Nanobody mutations against nitrogen regulatory protein P-II

A tryptophan sits in a loop at this site on nitrogen regulatory protein P-II from Alphaproteobacteria, near a helix bearing leucine, threonine and acidic side chains. The binder is a 115-residue nanobody. All structures and binding effects described here are computed, and none is measured.

Target: MIETVTRKRIEILADTALLTRVTDAIERADITGWSVTPVLSGKGSDGHWREERVMGTDKVIVLTIAAEDKAMALAEDLAPVLTKYGFILSMWDVQVIRGERF

Starting nanobody: QVQLVESGGGLVQAGGSLRLSCAASGFIPGILVDAWYRQAPGKEREWVAAIAARSGSTKYADSVKGRFTISRDNAKNTVYLQMNSLKPEDTAVYYCYVHASSKYWGQGTQVTVSA

Numbering is sequential along each chain, without an antibody numbering scheme. Every mutation is in the nanobody, and each mutant is compared with the reference, the best design so far.

Initially, the nanobody's CDR1 and CDR2 loops cover target Thr16 through Leu19, while its framework Tyr37 and Trp47 hydrogen-bond to target Thr20. CDR3 reaches the target's tryptophan, Trp34.

1. Arg54→Leu with Ser55→His, both in CDR2, ranks worse than the starting design. In the reference, Arg54 only grazes target Val54 and Met55, while Ser55 hydrogen-bonds to target Asp58. The mutant has no reliable pose. A bulky histidine may fit poorly at the serine's site, but the two effects cannot be separated.

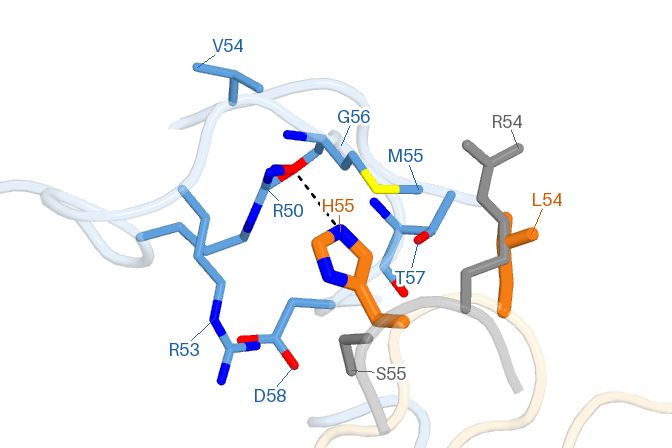
Arg54→Leu and Ser55→His near target Val54, Met55 and Asp58, with old side chains gray, new ones orange and target residues blue. In every panel, a dashed line is a polar contact in that particular model; the text counts only contacts that most of the models share.

2. Ala50→Met with Arg54→Lys, again in CDR2, scores below the reference. Ala50 lightly touches target Ala17, and the mutant cannot be placed with confidence. Lysine preserves the charge, so the longer side chain at 50 is a plausible, untested cause.

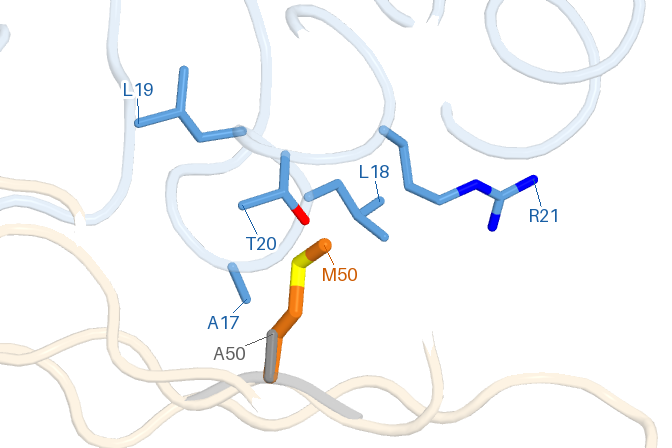
Ala50→Met laid onto the earlier pose, near target Ala17, Leu18 and Thr20.

3. Leu32→Phe in CDR1 is expected to reduce affinity. The leucine skims target Thr16, Leu19, Val36 and Pro38. With phenylalanine the pose is uncertain, suggesting that this hydrophobic patch does not readily accept a rigid ring.

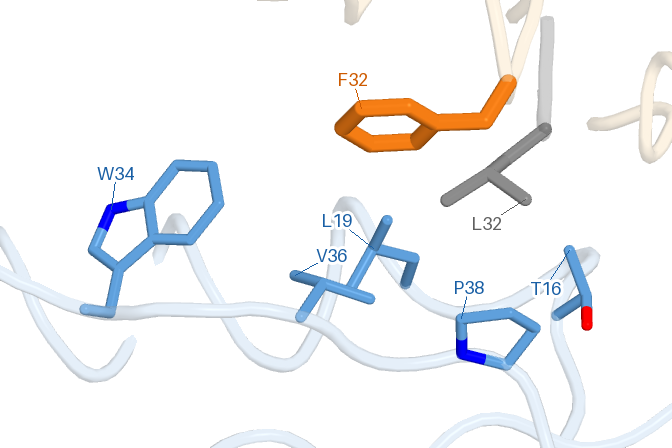
Leu32→Phe beside target Thr16, Leu19, Val36 and Pro38.

4. Val33→Asn in CDR1, with Ser55→His, is inferior by the score. Val33 rests against target Thr16 and Leu19, where a polar amide is probably a poor substitute. The serine that bonds to target Asp58 is also replaced, and no dependable pose emerges to distinguish the causes.

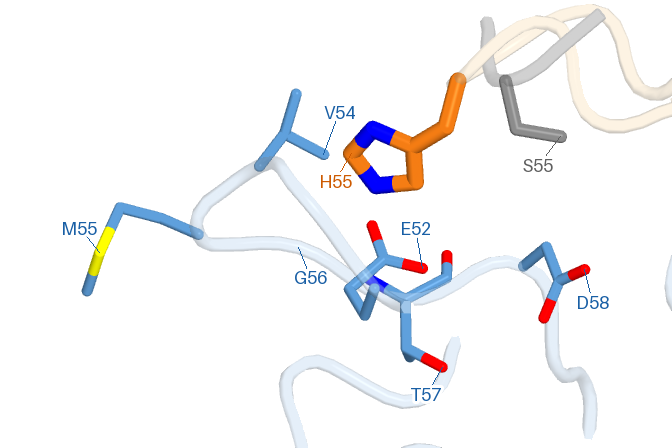
Ser55→His near target Met55, Thr57 and Asp58.

5. Leu32→Arg with Ala50→Val ranks worse. Both original residues make only light contact, and the mutant's placement is unresolved. A charge beside target Leu19 and Val36 could be costly, as could branching near target Ala17.

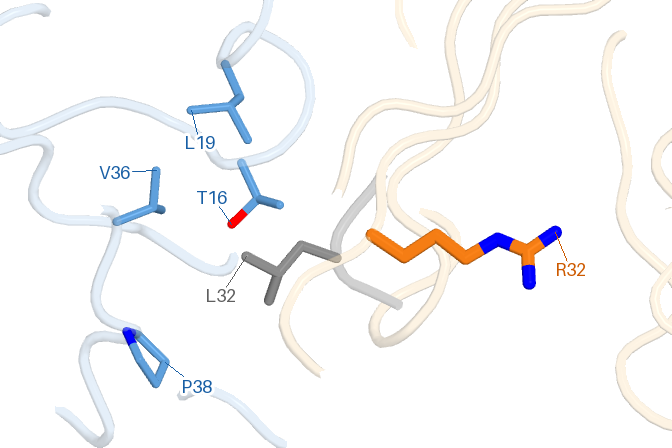
Leu32→Arg beside target Thr16, Leu19, Val36 and Pro38.

6. Tyr97→Val with Lys103→Arg, both in CDR3, scores above the reference. Lys103 pairs with target Glu27 and lies against target Trp34. Arginine keeps both contacts and adds a salt bridge to target Asp24 and a hydrogen bond to target Thr23, as its broad guanidinium group allows. Val97 gives up most of the tyrosine's contact with target Thr20, which nanobody Val33 and Ala35 now press against. Arginine is the likelier contributor, though it is not tested alone. Both mutations enter the reference.

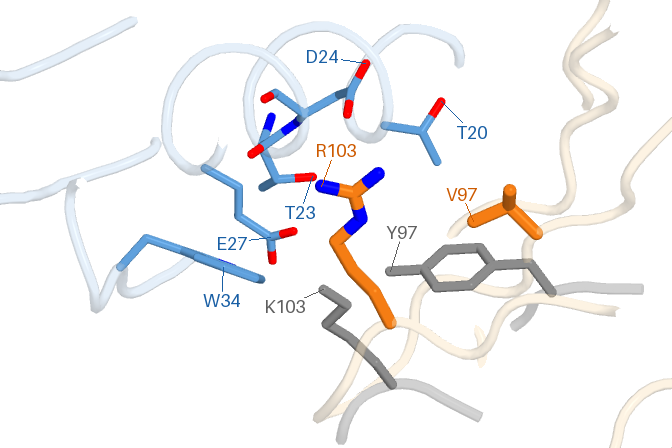
Tyr97→Val and Lys103→Arg with target Thr20, Thr23, Asp24, Glu27 and Trp34.

7. Arg54→Ser with His99→Ser scores below this new reference. His99, in CDR3, contacts target Leu19, Thr20 and Trp34 and hydrogen-bonds to target Thr23. Ser99 merely brushes the first two. Position 54 makes little contact either way, so the lost bulk at 99 probably matters more.

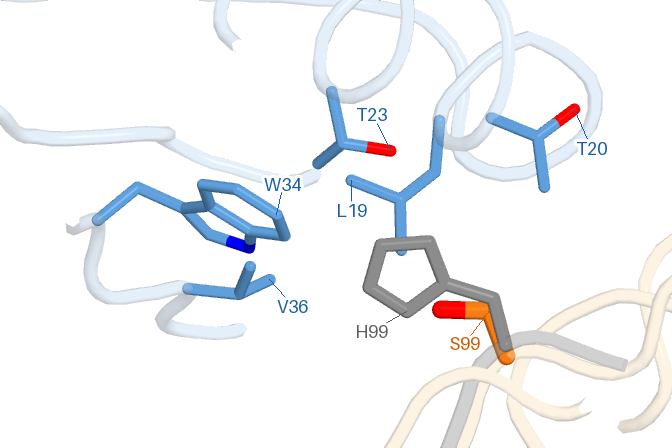
His99→Ser with target Leu19, Thr20, Thr23 and Trp34.

8. Val33→Pro with Val97→Phe ranks far worse. Val33 now nestles against target Thr16, Ala17, Leu19 and Thr20, whereas Val97 hardly reaches that last residue. The mutant lacks a trustworthy pose. Proline may distort CDR1, but phenylalanine's share is unknown.

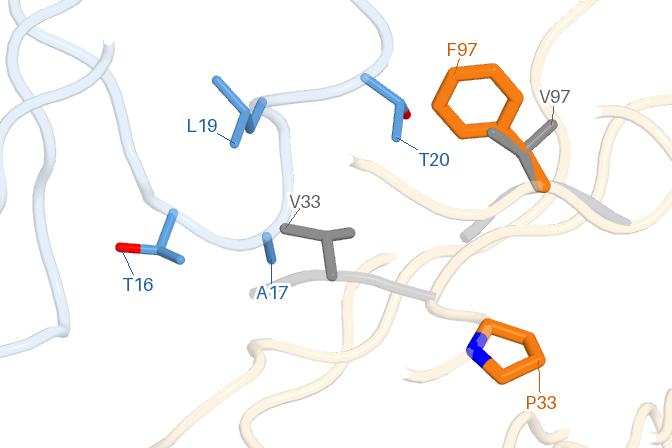
Val33→Pro and Val97→Phe laid onto the earlier pose, near target Thr16, Ala17, Leu19 and Thr20.

9. Arg54→His with Val97→Ala scores far below the reference. Arg54 grazes target Pro38 and Met55, Val97 grazes target Thr20, and the mutant has no clear pose. Such light contacts do not explain so large a drop.

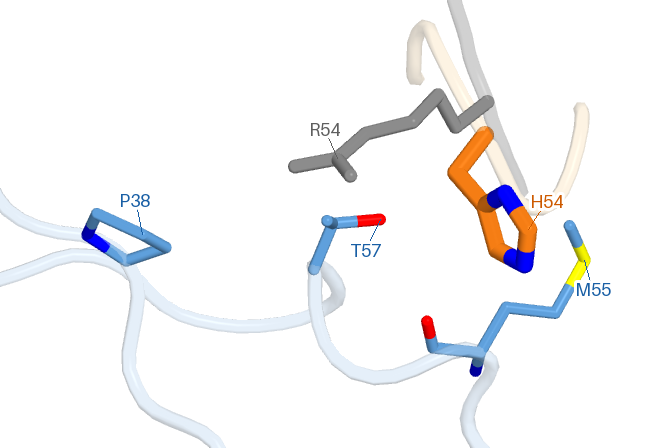
Arg54→His laid onto the earlier pose, near target Pro38, Met55 and Thr57.

10. His99→Tyr is expected to enhance affinity. Tyrosine retains the histidine's packing against target Leu19, Thr20, Thr23 and Trp34, extends to target Val36, and moves the hydrogen bond from Thr23 to Trp34. The longer aromatic side chain appears to fill this surface better. Nanobody Tyr37 also gains a hydrogen bond to target Asp24, although nanobody Val33 and Ala35 lose some packing. Tyr99 is carried forward.

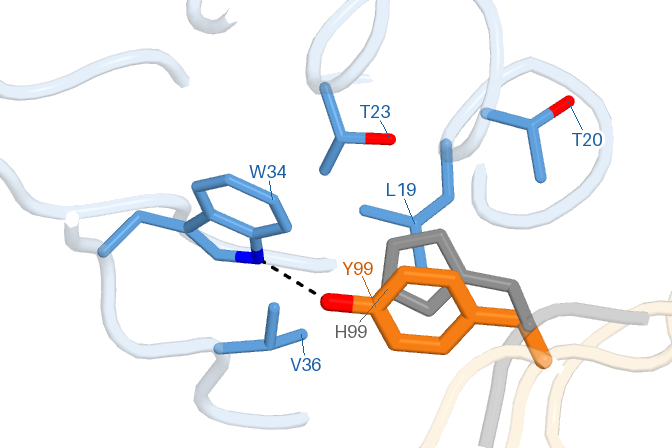
His99→Tyr with target Leu19, Thr20, Thr23, Trp34 and Val36.

11. Lys59→Gln in CDR2, with Arg103→Tyr, is far inferior by the score. In the reference, Lys59 forms a salt bridge with target Asp15 and lies along target Ala17 and Leu18, while Arg103 pairs with target Asp24 and Glu27. Neither neutral replacement can form a salt bridge, which plausibly explains the drop and the uncertain pose.

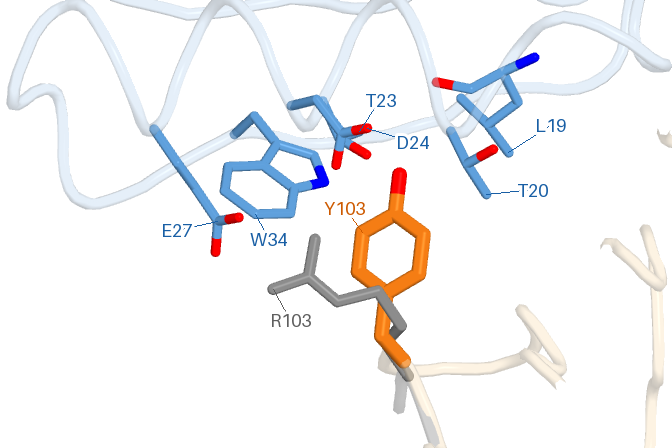
Arg103→Tyr laid onto the earlier pose, near target Asp24, Glu27 and Trp34.

12. Ser57→Asp in CDR2, with Ser101→Thr in CDR3, ranks worse. Ser57 hydrogen-bonds to target Asp58, and Ser101 has no steady partner. The pose shifts, leaving Asp57 just touching target Met72 and Thr101 just touching target Arg28. Repulsion between the two aspartates may contribute.

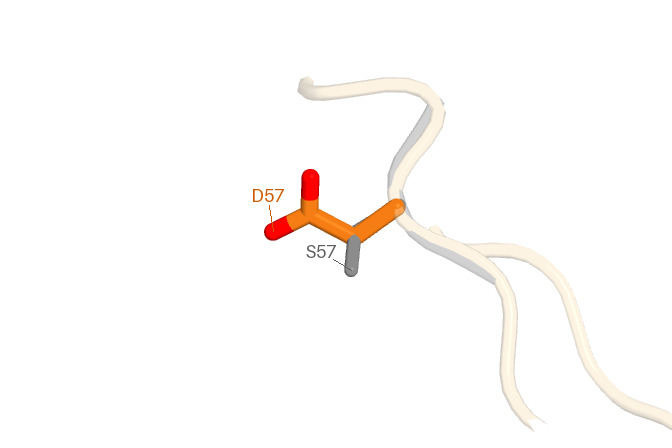
Ser57→Asp with the old binder laid onto the new pose and no target residue close enough to draw.

13. Ala35→Val in CDR1, with Val97→Tyr, is superior by the score. Both positions go from marginal contact to packing against target Thr20, suggesting that the added bulk closes space around it. Nanobody Trp47 gains a hydrogen bond to that threonine, and framework Arg45 gains a salt bridge to target Asp24. Nanobody Val33 trades target Thr16 for Ala17, and Tyr99 loses its packing on target Thr23. Neither mutation can be credited alone, and both join the reference.

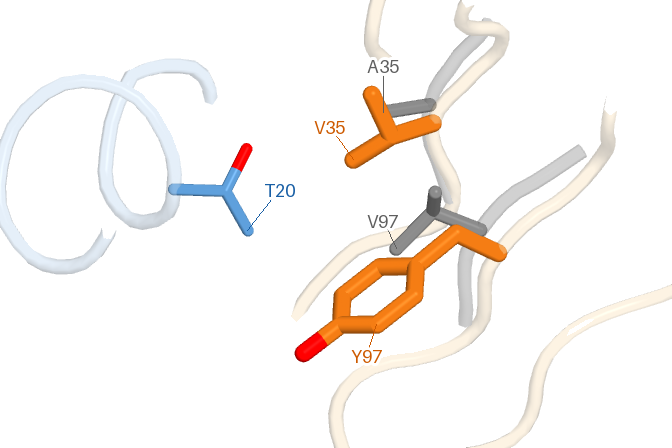
Ala35→Val and Val97→Tyr around target Thr20.

14. Tyr97→Phe with Tyr99→Leu scores below the reference. Phe97 still meets target Thr20. Leu99 contacts target Leu19, Thr20 and Trp34, but loses the tyrosine's reach to Val36 and its hydrogen bond to Trp34. Nanobody Arg103 also comes away from that tryptophan. The contacts point toward position 99.

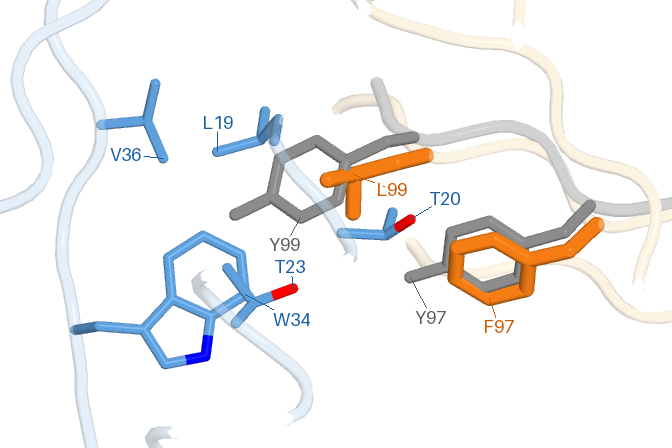
Tyr97→Phe and Tyr99→Leu with target Leu19, Thr20, Trp34 and Val36.

15. Tyr99→Leu alone also ranks worse. Leucine lies against target Leu19 and Trp34 but lacks the hydrogen bond and the packing on target Thr20 and Val36. Nanobody Arg103 again loses target Trp34. This mutation is enough to lower the rank, implying that hydrophobicity alone does not replace tyrosine.

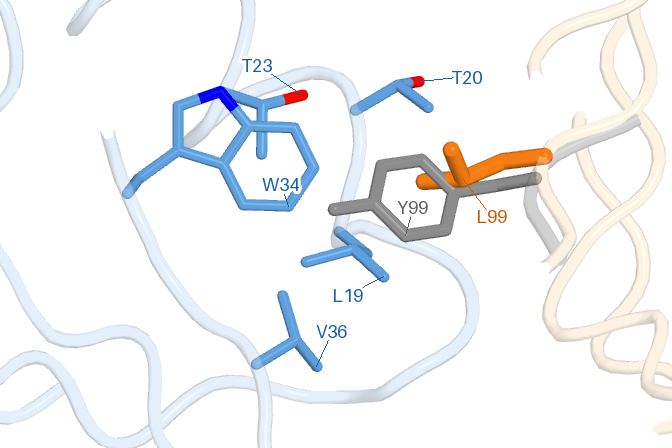
Tyr99→Leu with target Leu19, Thr20, Trp34 and Val36.

16. Ser57→Asn with Tyr99→Asp is expected to reduce affinity. Position 57 stays peripheral, near target Ala17 and now Asp58. Asp99 only skims target Leu19 and Thr20, and the salt bridge from nanobody Arg45 to target Asp24 disappears. A short, charged side chain seems ill suited to the largely nonpolar surface that tyrosine covers.

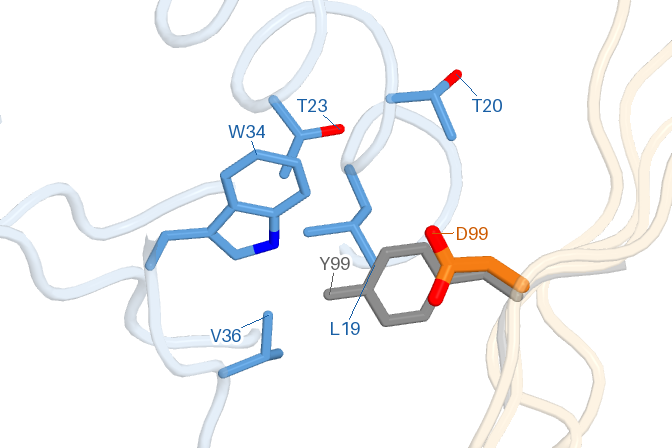
Tyr99→Asp with target Leu19, Thr20, Trp34 and Val36.

17. Leu32→Asn with Ser55→Ala is inferior by the score. Leu32 sits against target Leu19 in this reference, whereas asparagine finds no steady contact. Alanine lacks the hydroxyl that bonds to target Asp58 and only brushes that loop. Either loss could matter, and renewed contact between nanobody Val33 and target Thr16 does not compensate.

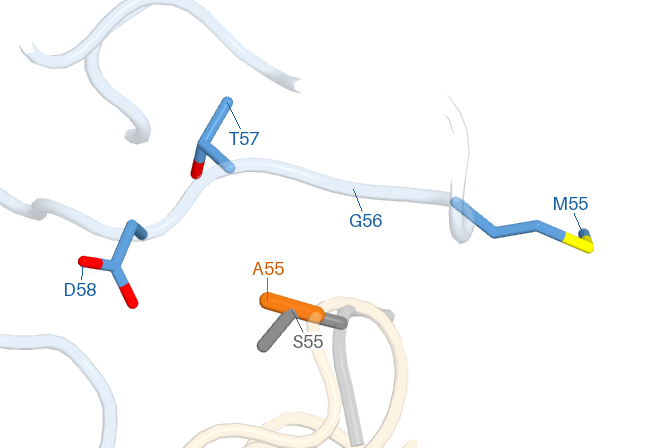
Ser55→Ala near target Gly56, Thr57 and Asp58.

18. Val35→Glu with Arg54→Tyr ranks far worse. Glu35 exchanges valine's packing on target Thr20 for a hydrogen bond to it and a salt bridge to target Arg21. However, nanobody Tyr37 turns to that arginine and loses its bonds to target Thr20 and Asp24, and nanobody Leu32 leaves target Leu19. Tyr54 gives up the arginine's packing on target Met55 and only grazes target Gly56. The new polar contacts apparently fail to repay these losses and the likely cost of burying a charge.

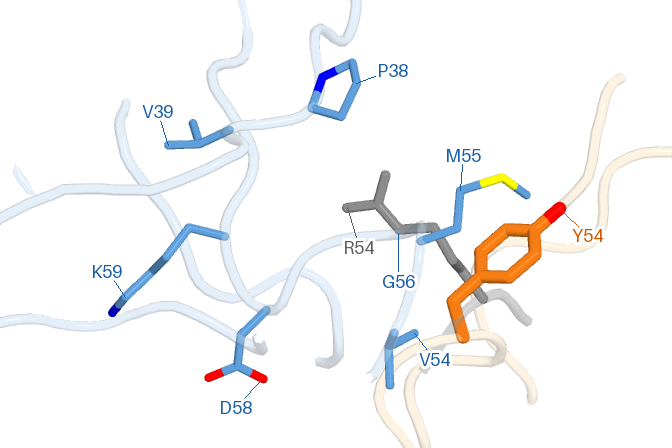
Arg54→Tyr near target Val54, Met55, Gly56 and Asp58.

The best design overall is mutant 13, which ranks far better than the start and has a confidently predicted interface. Its net mutations are Ala35→Val, His99→Tyr and Lys103→Arg, with position 97 back at its original tyrosine.

Final nanobody: QVQLVESGGGLVQAGGSLRLSCAASGFIPGILVDVWYRQAPGKEREWVAAIAARSGSTKYADSVKGRFTISRDNAKNTVYLQMNSLKPEDTAVYYCYVYASSRYWGQGTQVTVSA

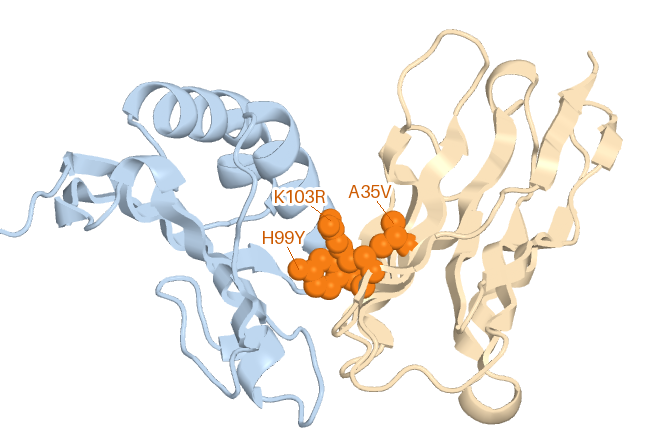
The final complex, with the target pale blue, the nanobody pale orange and side chains that differ from the start as orange spheres.

The predictions favor a binder that encloses target Thr20, here with packing from Val35 and Tyr97 and hydrogen bonds from Tyr37 and Trp47. The best-isolated preference is for tyrosine at nanobody position 99, where it spans target Leu19 and Val36 and hydrogen-bonds to Trp34. Aliphatic residues at 32 and 33 cover target Leu19, and a small hydroxyl at 55 suits target Asp58. Complementary charges surround this core: nanobody Arg103, Arg45, Lys59 and Asp62 pair with target Glu27, Asp24, Asp15 and Lys84, respectively.

The predictions disfavor phenylalanine at 32 and leucine at 99, each tested alone. Paired mutations give more tentative warnings against polar or charged residues at 32, 33 and 35, proline at 33, extra bulk at 50, replacing Arg54 or Ser55, short polar residues at 99, and neutralizing 59 and 103 together.